# Fitting a minibinder to a YhcG N-terminal domain-containing protein

The surface our binder covers is a patch of helices and loops where aromatic rings lie among small polar and aliphatic side chains. It belongs to a YhcG N-terminal domain-containing protein, and the sequence shown may be just one domain of it.

Target: MASEILTKAYQELLDDLKNRIRNARVRAANSVNRELILLYWQIGKTTLECQAEEGWGSKVIERLADDLRHEFSDMLGLSRANLFYMRVFAEAYPEEQIVQQLAGQIPWWHNVVTIASLKDPKLREWYIRAYIENGGAGRCFPIA

Starting binder, 72 residues: SEIEKIYKELKKALEIAFEITFEDVKDDKELIKEVEEIKKEYEEKAKKASPKEFIKLFFKVMDKLNRIFQPI

Structure prediction before any mutation:
């Protein structure tokens, strides 16, 4: 009787701690993701502005990628190809508020889907909201 | 059909994601192997996938690729 009660109380404590750890990890991952997406947007916006003002072409983006990878050699995501999509991303979402409130809530590759495959801004917003509402996994993504 | 159009667009987007990921990991032999395994499994499963099964596979693969960039 006392041993069974202690075992049940321990299991309830363990389950609660497991849920708290899982929730804390999810919040941390979401925060890291938001900061990464904002960084990518800022890089893209800067290159867009420099392209418009200075005539930066594809060779300049390639050099930028090389220089950034040299400085931040242990960071993934700074390839020439990825910098190209950061510029497309900033062109697609010209205001930081939309990134902070919406696109920053989903992983980068899903943002690449919106800008590479979904030309309609309303469809992009729908895709992002659908991903968020379905728990961030591909289990229940609605098909139109 | 709309489902076939979505399927084609998602397949294209996934191929773009693989191309970019390989460029980003090209100097890390362990990451190259990991991405190659993800791609091989995707290609084998995609051969037999219905359009609906492909969409589930798509999100699973995208999540795996995102974890390479954000392993936590």
């Amino acid at each position: 009787m006392a041993s069974e009660i202690l075992t049940k109380a321990y299991q309830e404590l363990l389950d609660d701690l497991k849920n708290r750890i899982r929730n804390a990890r999810v919040r941390a991952a979401n925060s890291v993701n938001r900061e990464l997406i904002l960084l990518y947007w800022q890089i893209g916006k800067t290159t867009l502005e420099c392209q418009a003002e200075e005539g930066w072409g594809s060779k300049v983006i390639e050099r930028l990628a090389d220089d950034l990878r040299h400085e931040f050699s242990d960071m993934l995501g700074l390839s020439r190809a990825n910098l190209f999509y950061m510029r497309v991303f900033a062109e697609a979402y010209p205001e930081e508020q939309i990134v902070q409130q919406l696109a920053g809530q989903i992983p980068w590759w899903h943002n690449v889907v919106t800008i590479a495959s979904l030309k309609d801004p309303k469809l992009r917003e729908w895709y992002i909201r659908a991903y968020i509402e379905n728990g961030g996994a591909g289990r229940c993504f609605p098909i139109a | 059909s709309e489902i076939e159009k979505i399927y084609k667009e998602l397949k294209k987007a996934l191929e773009i994601a693989f191309e970019i990921t390989f460029e980003d990991v090209k100097d890390d032999k362990e990451l190259i192997k990991e991405v190659e395994e993800i791609k091989k499994e995707y290609e084998e499963k995609a051969k037999k996938a219905s359009p609906k099964e492909f969409i589930k596979l798509f999100f699973k693969v995208m999540d795996k690729l995102n974890r390479i960039f954000q392993p936590i």

At the outset, the binder's first helix runs along the target's Tyr85, Trp109 and Val113, while its third helix meets Trp109, His110, Tyr127 and Tyr131. All structures and binding effects here are computed, and only experiments could confirm them. Each trial makes one or more swaps in the template, the best design so far, and is judged against it.

## Trial 1

What happens with arginine in place of Ile3, phenylalanine in place of Ala17 and methionine in place of Phe69? Predicted binding is about the same, so the starting design remains the template.

The binder's Phe17 extends beyond the target's Trp109 to Val112 and Val113, while Arg3 only grazes the target. Met69 stays against Trp109 but lets go of the target's Leu76 and Gly77. Gains and losses may cancel.

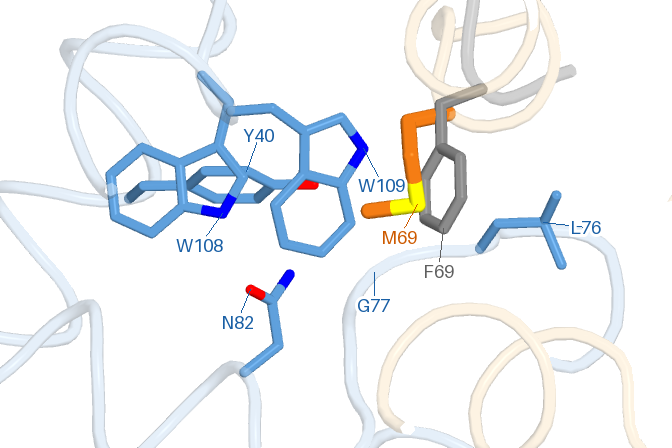
Methionine in place of binder Phe69 near Leu76, Gly77 and Trp109, with the old side chain gray, the new one orange and target residues blue. Here and below, any dashes link polar atoms that lie close in one sampled model; only those that persist from model to model count as bonds in the text.

## Trial 2

How does asparagine in place of Gln70, in the binder's tail, fare? It is predicted to be tolerated, without benefit, and the template stays.

Glutamine forms a hydrogen bond with the target's Asn33, whereas the shorter asparagine finds no lasting partner. That bond seems to contribute little.

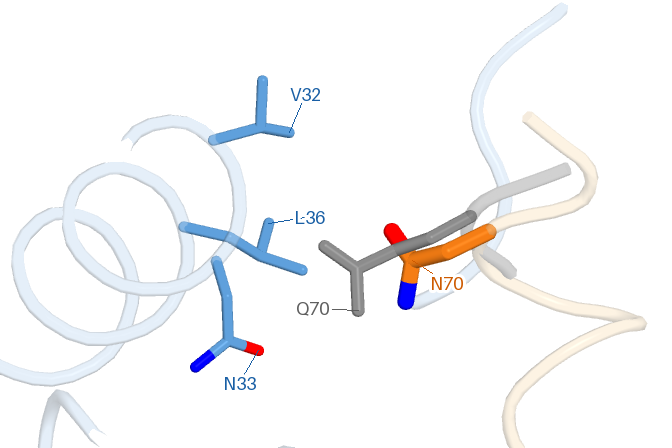
Asparagine in place of binder Gln70, with the target's Val32, Asn33 and Leu36.

## Trial 3

What about leucine in place of Phe69, at the end of the third helix? Predicted binding hardly moves, and the swap is set aside.

Leucine keeps the target's Leu76 and trades Gly77 and Trp109 for Trp108. An aromatic ring appears unnecessary here.

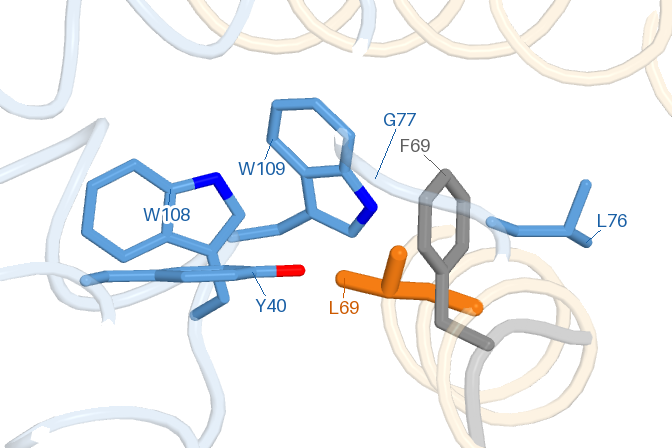
Leucine in place of binder Phe69, with the target's Leu76, Gly77, Trp108 and Trp109.

## Trial 4

What does threonine in place of Glu9 do on the first helix? It is expected neither to help nor to hurt, leaving the template unchanged.

A backbone hydrogen bond with the target's Ser117 gives way to simple contact with the same residue. The two arrangements seem roughly equivalent.

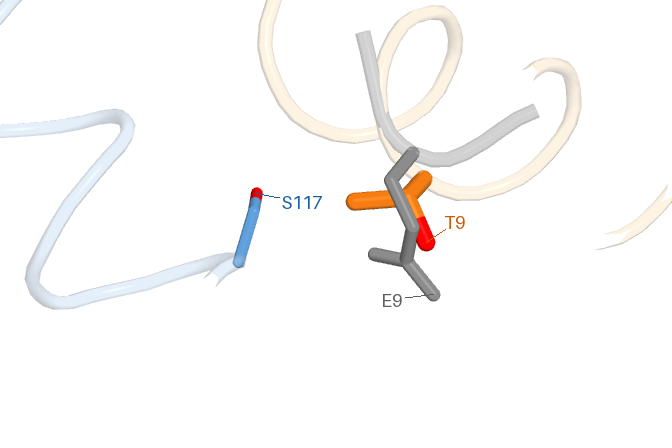
Threonine in place of binder Glu9, beside the target's Ser117.

## Trial 5

And methionine in place of Gln70? This swap is predicted to be neutral and is not kept.

Methionine gives up the hydrogen bond to the target's Asn33 and lies against Val32, Asn33 and Leu36. A greasy side chain suits the valine and leucine, but contact made from a possibly mobile tail may be worth little.

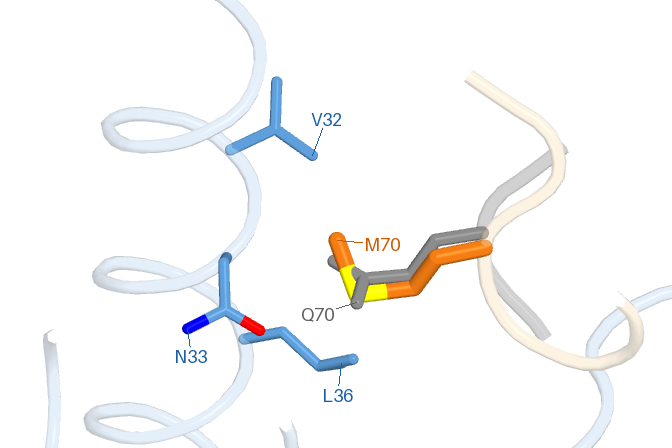
Methionine in place of binder Gln70, with the target's Val32, Asn33 and Leu36.

## Trial 6

What follows from phenylalanine in place of Val25, glycine in place of Lys26 and tryptophan in place of Phe58? Together they leave predicted binding about level, and the template stands.

The binder shifts on the target. Its Phe25 meets the target's Ala81 and Trp109 instead of Leu76, and Gly26 removes a positive charge near the target's Arg69. Trp58 rests on the target's Val113 and Tyr127, which phenylalanine only skims. Meanwhile, the binder's Ile16 leaves Tyr85 and its Ala17 leaves Trp109, perhaps offsetting the gains.

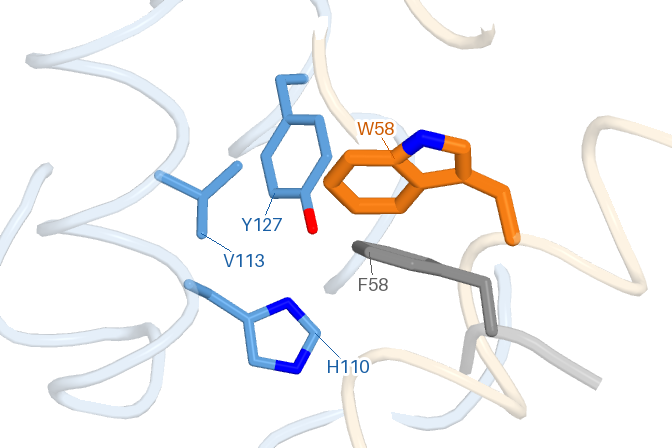
Tryptophan in place of binder Phe58, with the target's His110, Val113 and Tyr127.

## Trial 7

How does histidine in place of Phe58, on the third helix, compare? It is predicted to improve binding, and this design becomes the template.

Phenylalanine merely brushes the target's His110, Val113 and Tyr127. Histidine settles against Tyr127 and forms a hydrogen bond with it, which phenylalanine's ring cannot do. That polar partnership is a likely source of the gain, although contacts also change elsewhere, with the binder's Ile6 reaching the target's Leu123 and Trp126.

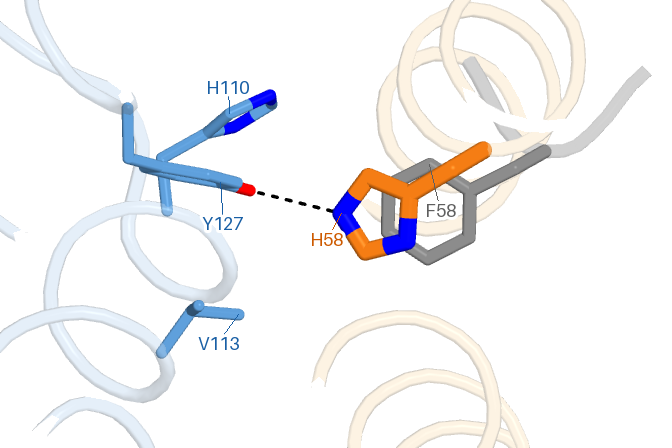
Histidine in place of binder Phe58, with the target's His110, Val113 and Tyr127.

## Trial 8

What comes of methionine in place of Ala17, aspartate in place of Glu23 and threonine in place of Lys56? The set is predicted to be tolerated but no better, so the His58 template continues.

The binder's Met17 adds the target's Val112 and Val113 to its Trp109 contact, but nearby Ile20 loses the target's Ala81 and Asn82. Asp23 withdraws from the target's Ser79, and position 56 stays marginal. Contact seems to be redistributed along the first helix.

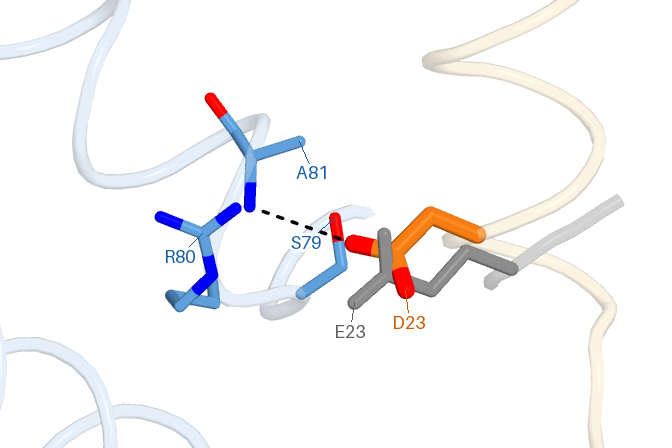
Aspartate in place of binder Glu23, with the target's Ser79, Arg80 and Ala81.

## Trial 9

What is the effect of leucine in place of Glu2, tyrosine in place of Asp24 and isoleucine in place of Leu65? The combination is predicted to impair binding and is discarded.

The binder's Asp24 forms hydrogen bonds with the target backbone at Gly77, Leu78 and Ser79, a good use of a compact carboxylate. Tyrosine still bonds to Ser79 and reaches the Leu76 backbone, but the original network is gone and the binder shifts. Leu2 has no steady partner, while Ile65 gains the target's Trp109. Losing the aspartate is a plausible cause, though no swap here is tested alone.

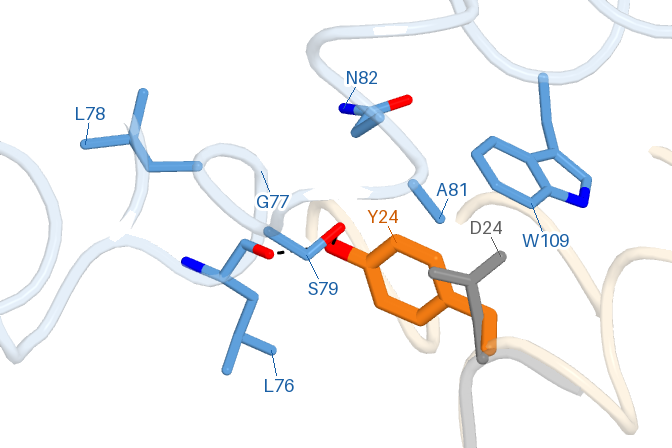
Tyrosine in place of binder Asp24 near the target's Leu76 to Ser79, with the old binder laid onto the new pose.

## Trial 10

What about tryptophan in place of Ala17, glutamine in place of Lys56 and glutamate in place of His58? Predicted binding holds steady, and so does the template.

The binder's Trp17 spans the target's Tyr85, Trp109, Val112 and Val113, but its Ala13 and Ile20 lose contacts. Gln56, like lysine, only grazes the target's Asn134. Glu58 preserves the hydrogen bond to the target's Tyr127, suggesting that this bond may matter more than the histidine ring.

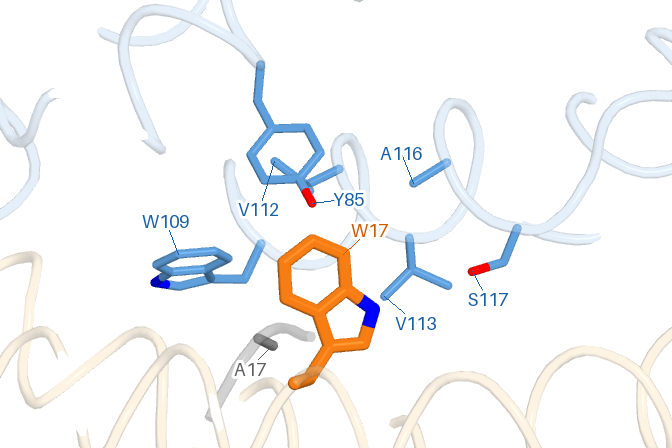
Tryptophan in place of binder Ala17, with the target's Tyr85, Trp109, Val112 and Val113.

## Trial 11

What does aspartate in place of Glu23 do by itself? It is predicted to make little difference and is not carried forward.

The shorter side chain keeps its charge but only skims the target's Ser79, where glutamate rests. That contact appears dispensable.

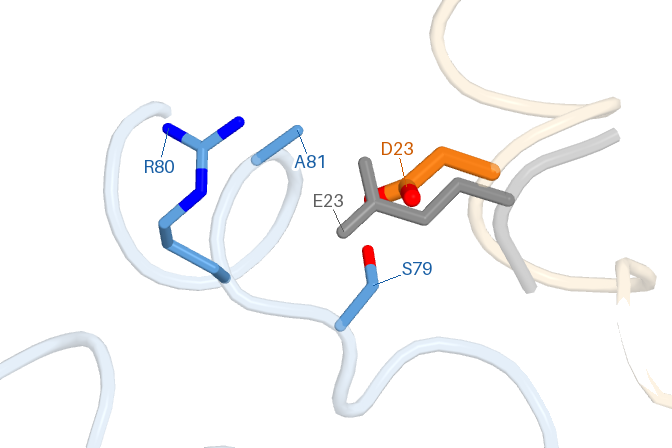
Aspartate in place of binder Glu23, with the target's Ser79, Arg80 and Ala81.

## Trial 12

How does tyrosine in place of Lys26 fare in the loop after the first helix? Predicted binding is much as before, and the template is retained.

Lysine puts a positive charge near the target's Arg69, while neutral tyrosine just brushes it. Any repulsion may be weak, or its relief may be offset as the binder's Asp24 loses its bond to the target's Leu78 backbone.

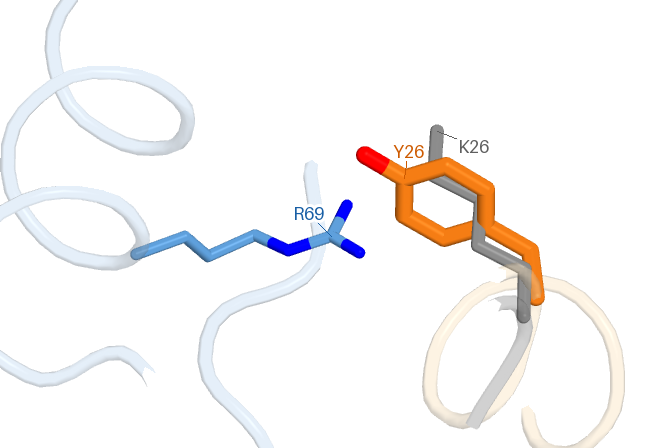
Tyrosine in place of binder Lys26, near the target's Arg69.

## Trial 13

What happens with glutamine in place of Phe69? The swap is predicted to be tolerated, with no gain to carry forward.

Glutamine leaves the target's Leu76 and Gly77, stays against Trp109 and forms a hydrogen bond with Tyr40. The binder's Asp24 also loses its bonds to the target's Gly77 and Leu78, so that network can apparently loosen without a net penalty.

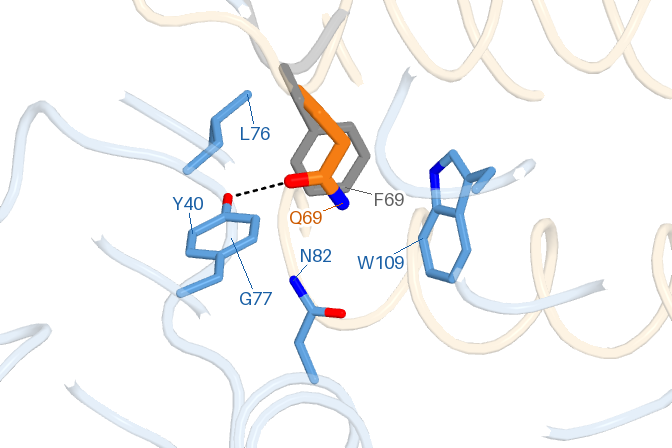
Glutamine in place of binder Phe69, with the target's Tyr40, Leu76, Gly77 and Trp109.

## Trial 14

And valine in place of Ile16, on the first helix? Binding is expected to stay about the same, so the template keeps isoleucine.

Both branched side chains lean on the target's Tyr85. Isoleucine's extra carbon seems to add little.

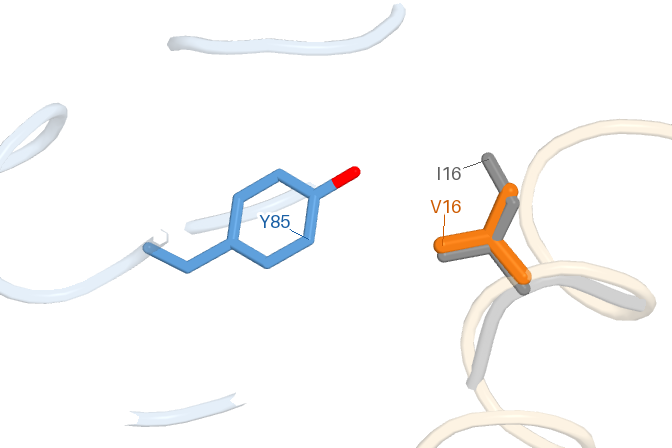
Valine in place of binder Ile16, beside the target's Tyr85.

## Trial 15

What does leucine in place of Met62 do on the third helix? It is predicted to strengthen binding greatly, giving a new template with both His58 and Leu62.

In the outgoing template, methionine rests only on the target's Trp109. Leucine fits against Trp109, His110 and Val113. Around it, the binder's His58 gains the target's Val113, and its Asp63 forms a hydrogen bond with the target's Tyr131.

Methionine reaches these same neighbors in some earlier trials without any gain, so reach alone is an incomplete explanation. The branched, less flexible leucine may fill the space more snugly and seat the helix better.

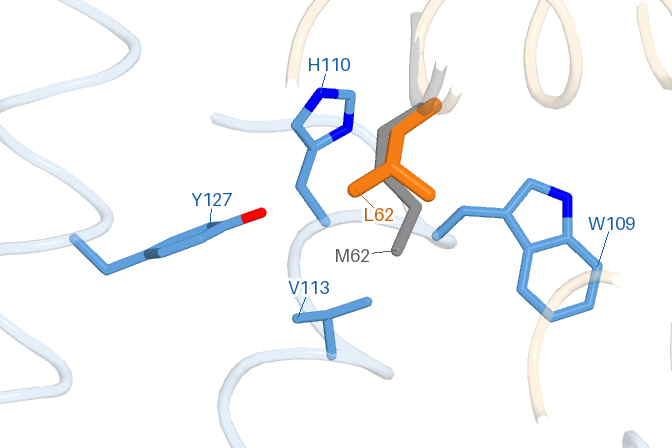
Leucine in place of binder Met62, with the target's Trp109, His110, Val113 and Tyr127.

## Trial 16

What follows from aspartate in place of Glu19, aspartate in place of Gln70 and valine in place of Ile72? Predicted binding is stronger, and all three swaps enter the template.

None of these positions, on the first helix and the tail, holds steady contact with the target just before or after the change. Elsewhere, the binder's Asp63 gains a hydrogen bond to the target's His110. The contacts do not explain how the swaps bring this about, or which one matters.

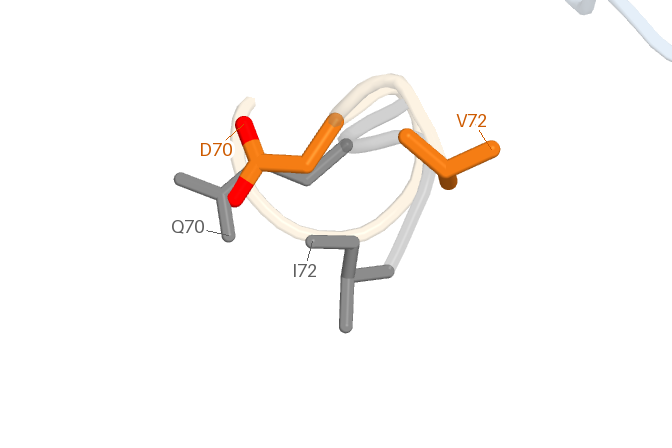
Aspartate in place of binder Gln70 and valine in place of Ile72, with no target residue close enough to draw.

## Trial 17

How does serine in place of Asn66, on the third helix, compare? It is predicted to weaken binding, and the template keeps asparagine.

Asparagine nestles against the target's Pro107 and Trp109, forming hydrogen bonds with His110 and with the backbone of Trp108 and Trp109. Its amide can both donate and accept such bonds. Serine only grazes this site, probably because it is too short to bridge these partners.

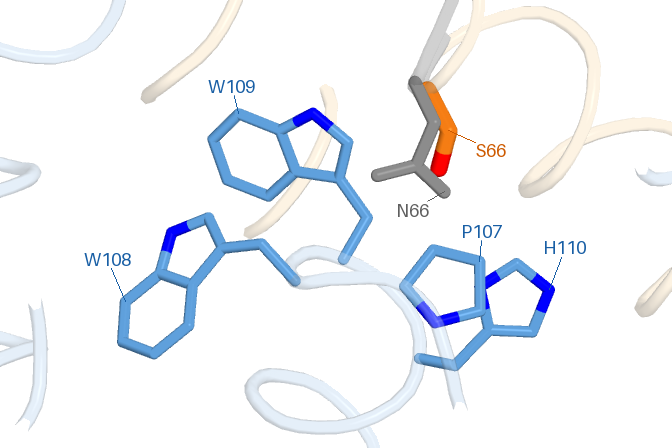
Serine in place of binder Asn66, with the target's Pro107, Trp108, Trp109 and His110.

## Trial 18

What about asparagine in place of Asp63, on the same helix? This swap is predicted to be damaging and is dropped.

Aspartate forms hydrogen bonds with the target's His110 and Tyr131, and also lies against the tyrosine. Asparagine is almost the same size, yet loses those bonds and makes only glancing contact. The site seems to need the charged carboxylate, a stronger acceptor than an amide.

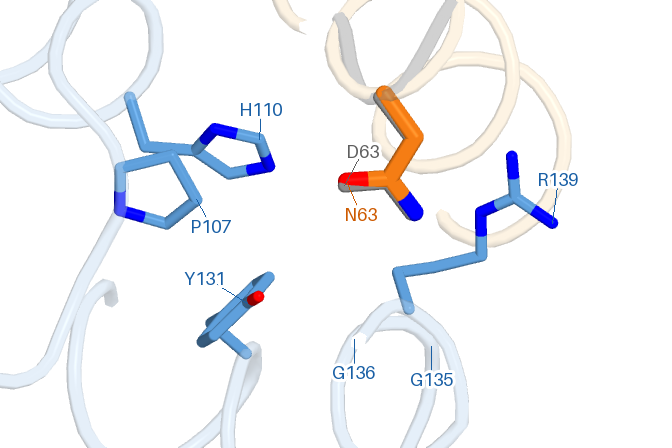
Asparagine in place of binder Asp63, with the target's His110, Tyr131 and Arg139.

## The resulting design

The best design comes from trial 16 and differs from the start by Asp19, His58, Leu62, Asp70 and Val72. Its predicted binding is far stronger, and its interface is modelled with confidence.

Final binder: SEIEKIYKELKKALEIAFDITFEDVKDDKELIKEVEEIKKEYEEKAKKASPKEFIKLHFKVLDKLNRIFDPV

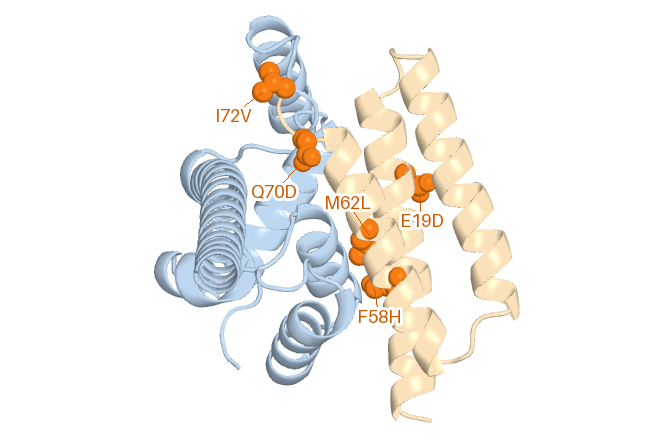
The whole final complex, with the target pale blue, the binder pale orange and side chains that differ from the start as orange spheres.

## What this target wants

The predictions favor a closely fitted third helix. Binder position 62 does best with leucine against the target's Trp109, His110 and Val113. Around it, they favor a hydrogen-bonding side chain at 58 for Tyr127, aspartate at 63 for His110 and Tyr131, and asparagine at 66 for His110 and the neighboring backbone. The binder's Phe59 adds broad aromatic contact, though it is never varied.

On the first helix, the modelled interface uses hydrophobic residues at 13, 16, 17 and 20 along the target's Tyr85, Trp109 and Val113, with Asp24 holding the Gly77 to Ser79 loop. Binder positions 9, 23, 26, 69 and 70 accept the substitutions tried, and designs with extra bulk at 17 show no predicted gain.

The predictions argue against shortening the binder's Asn66 to serine or neutralizing its Asp63 and, less certainly, against a bulky ring in place of Asp24. They favor snug fit and well-placed hydrogen bonds over simply touching more of the target.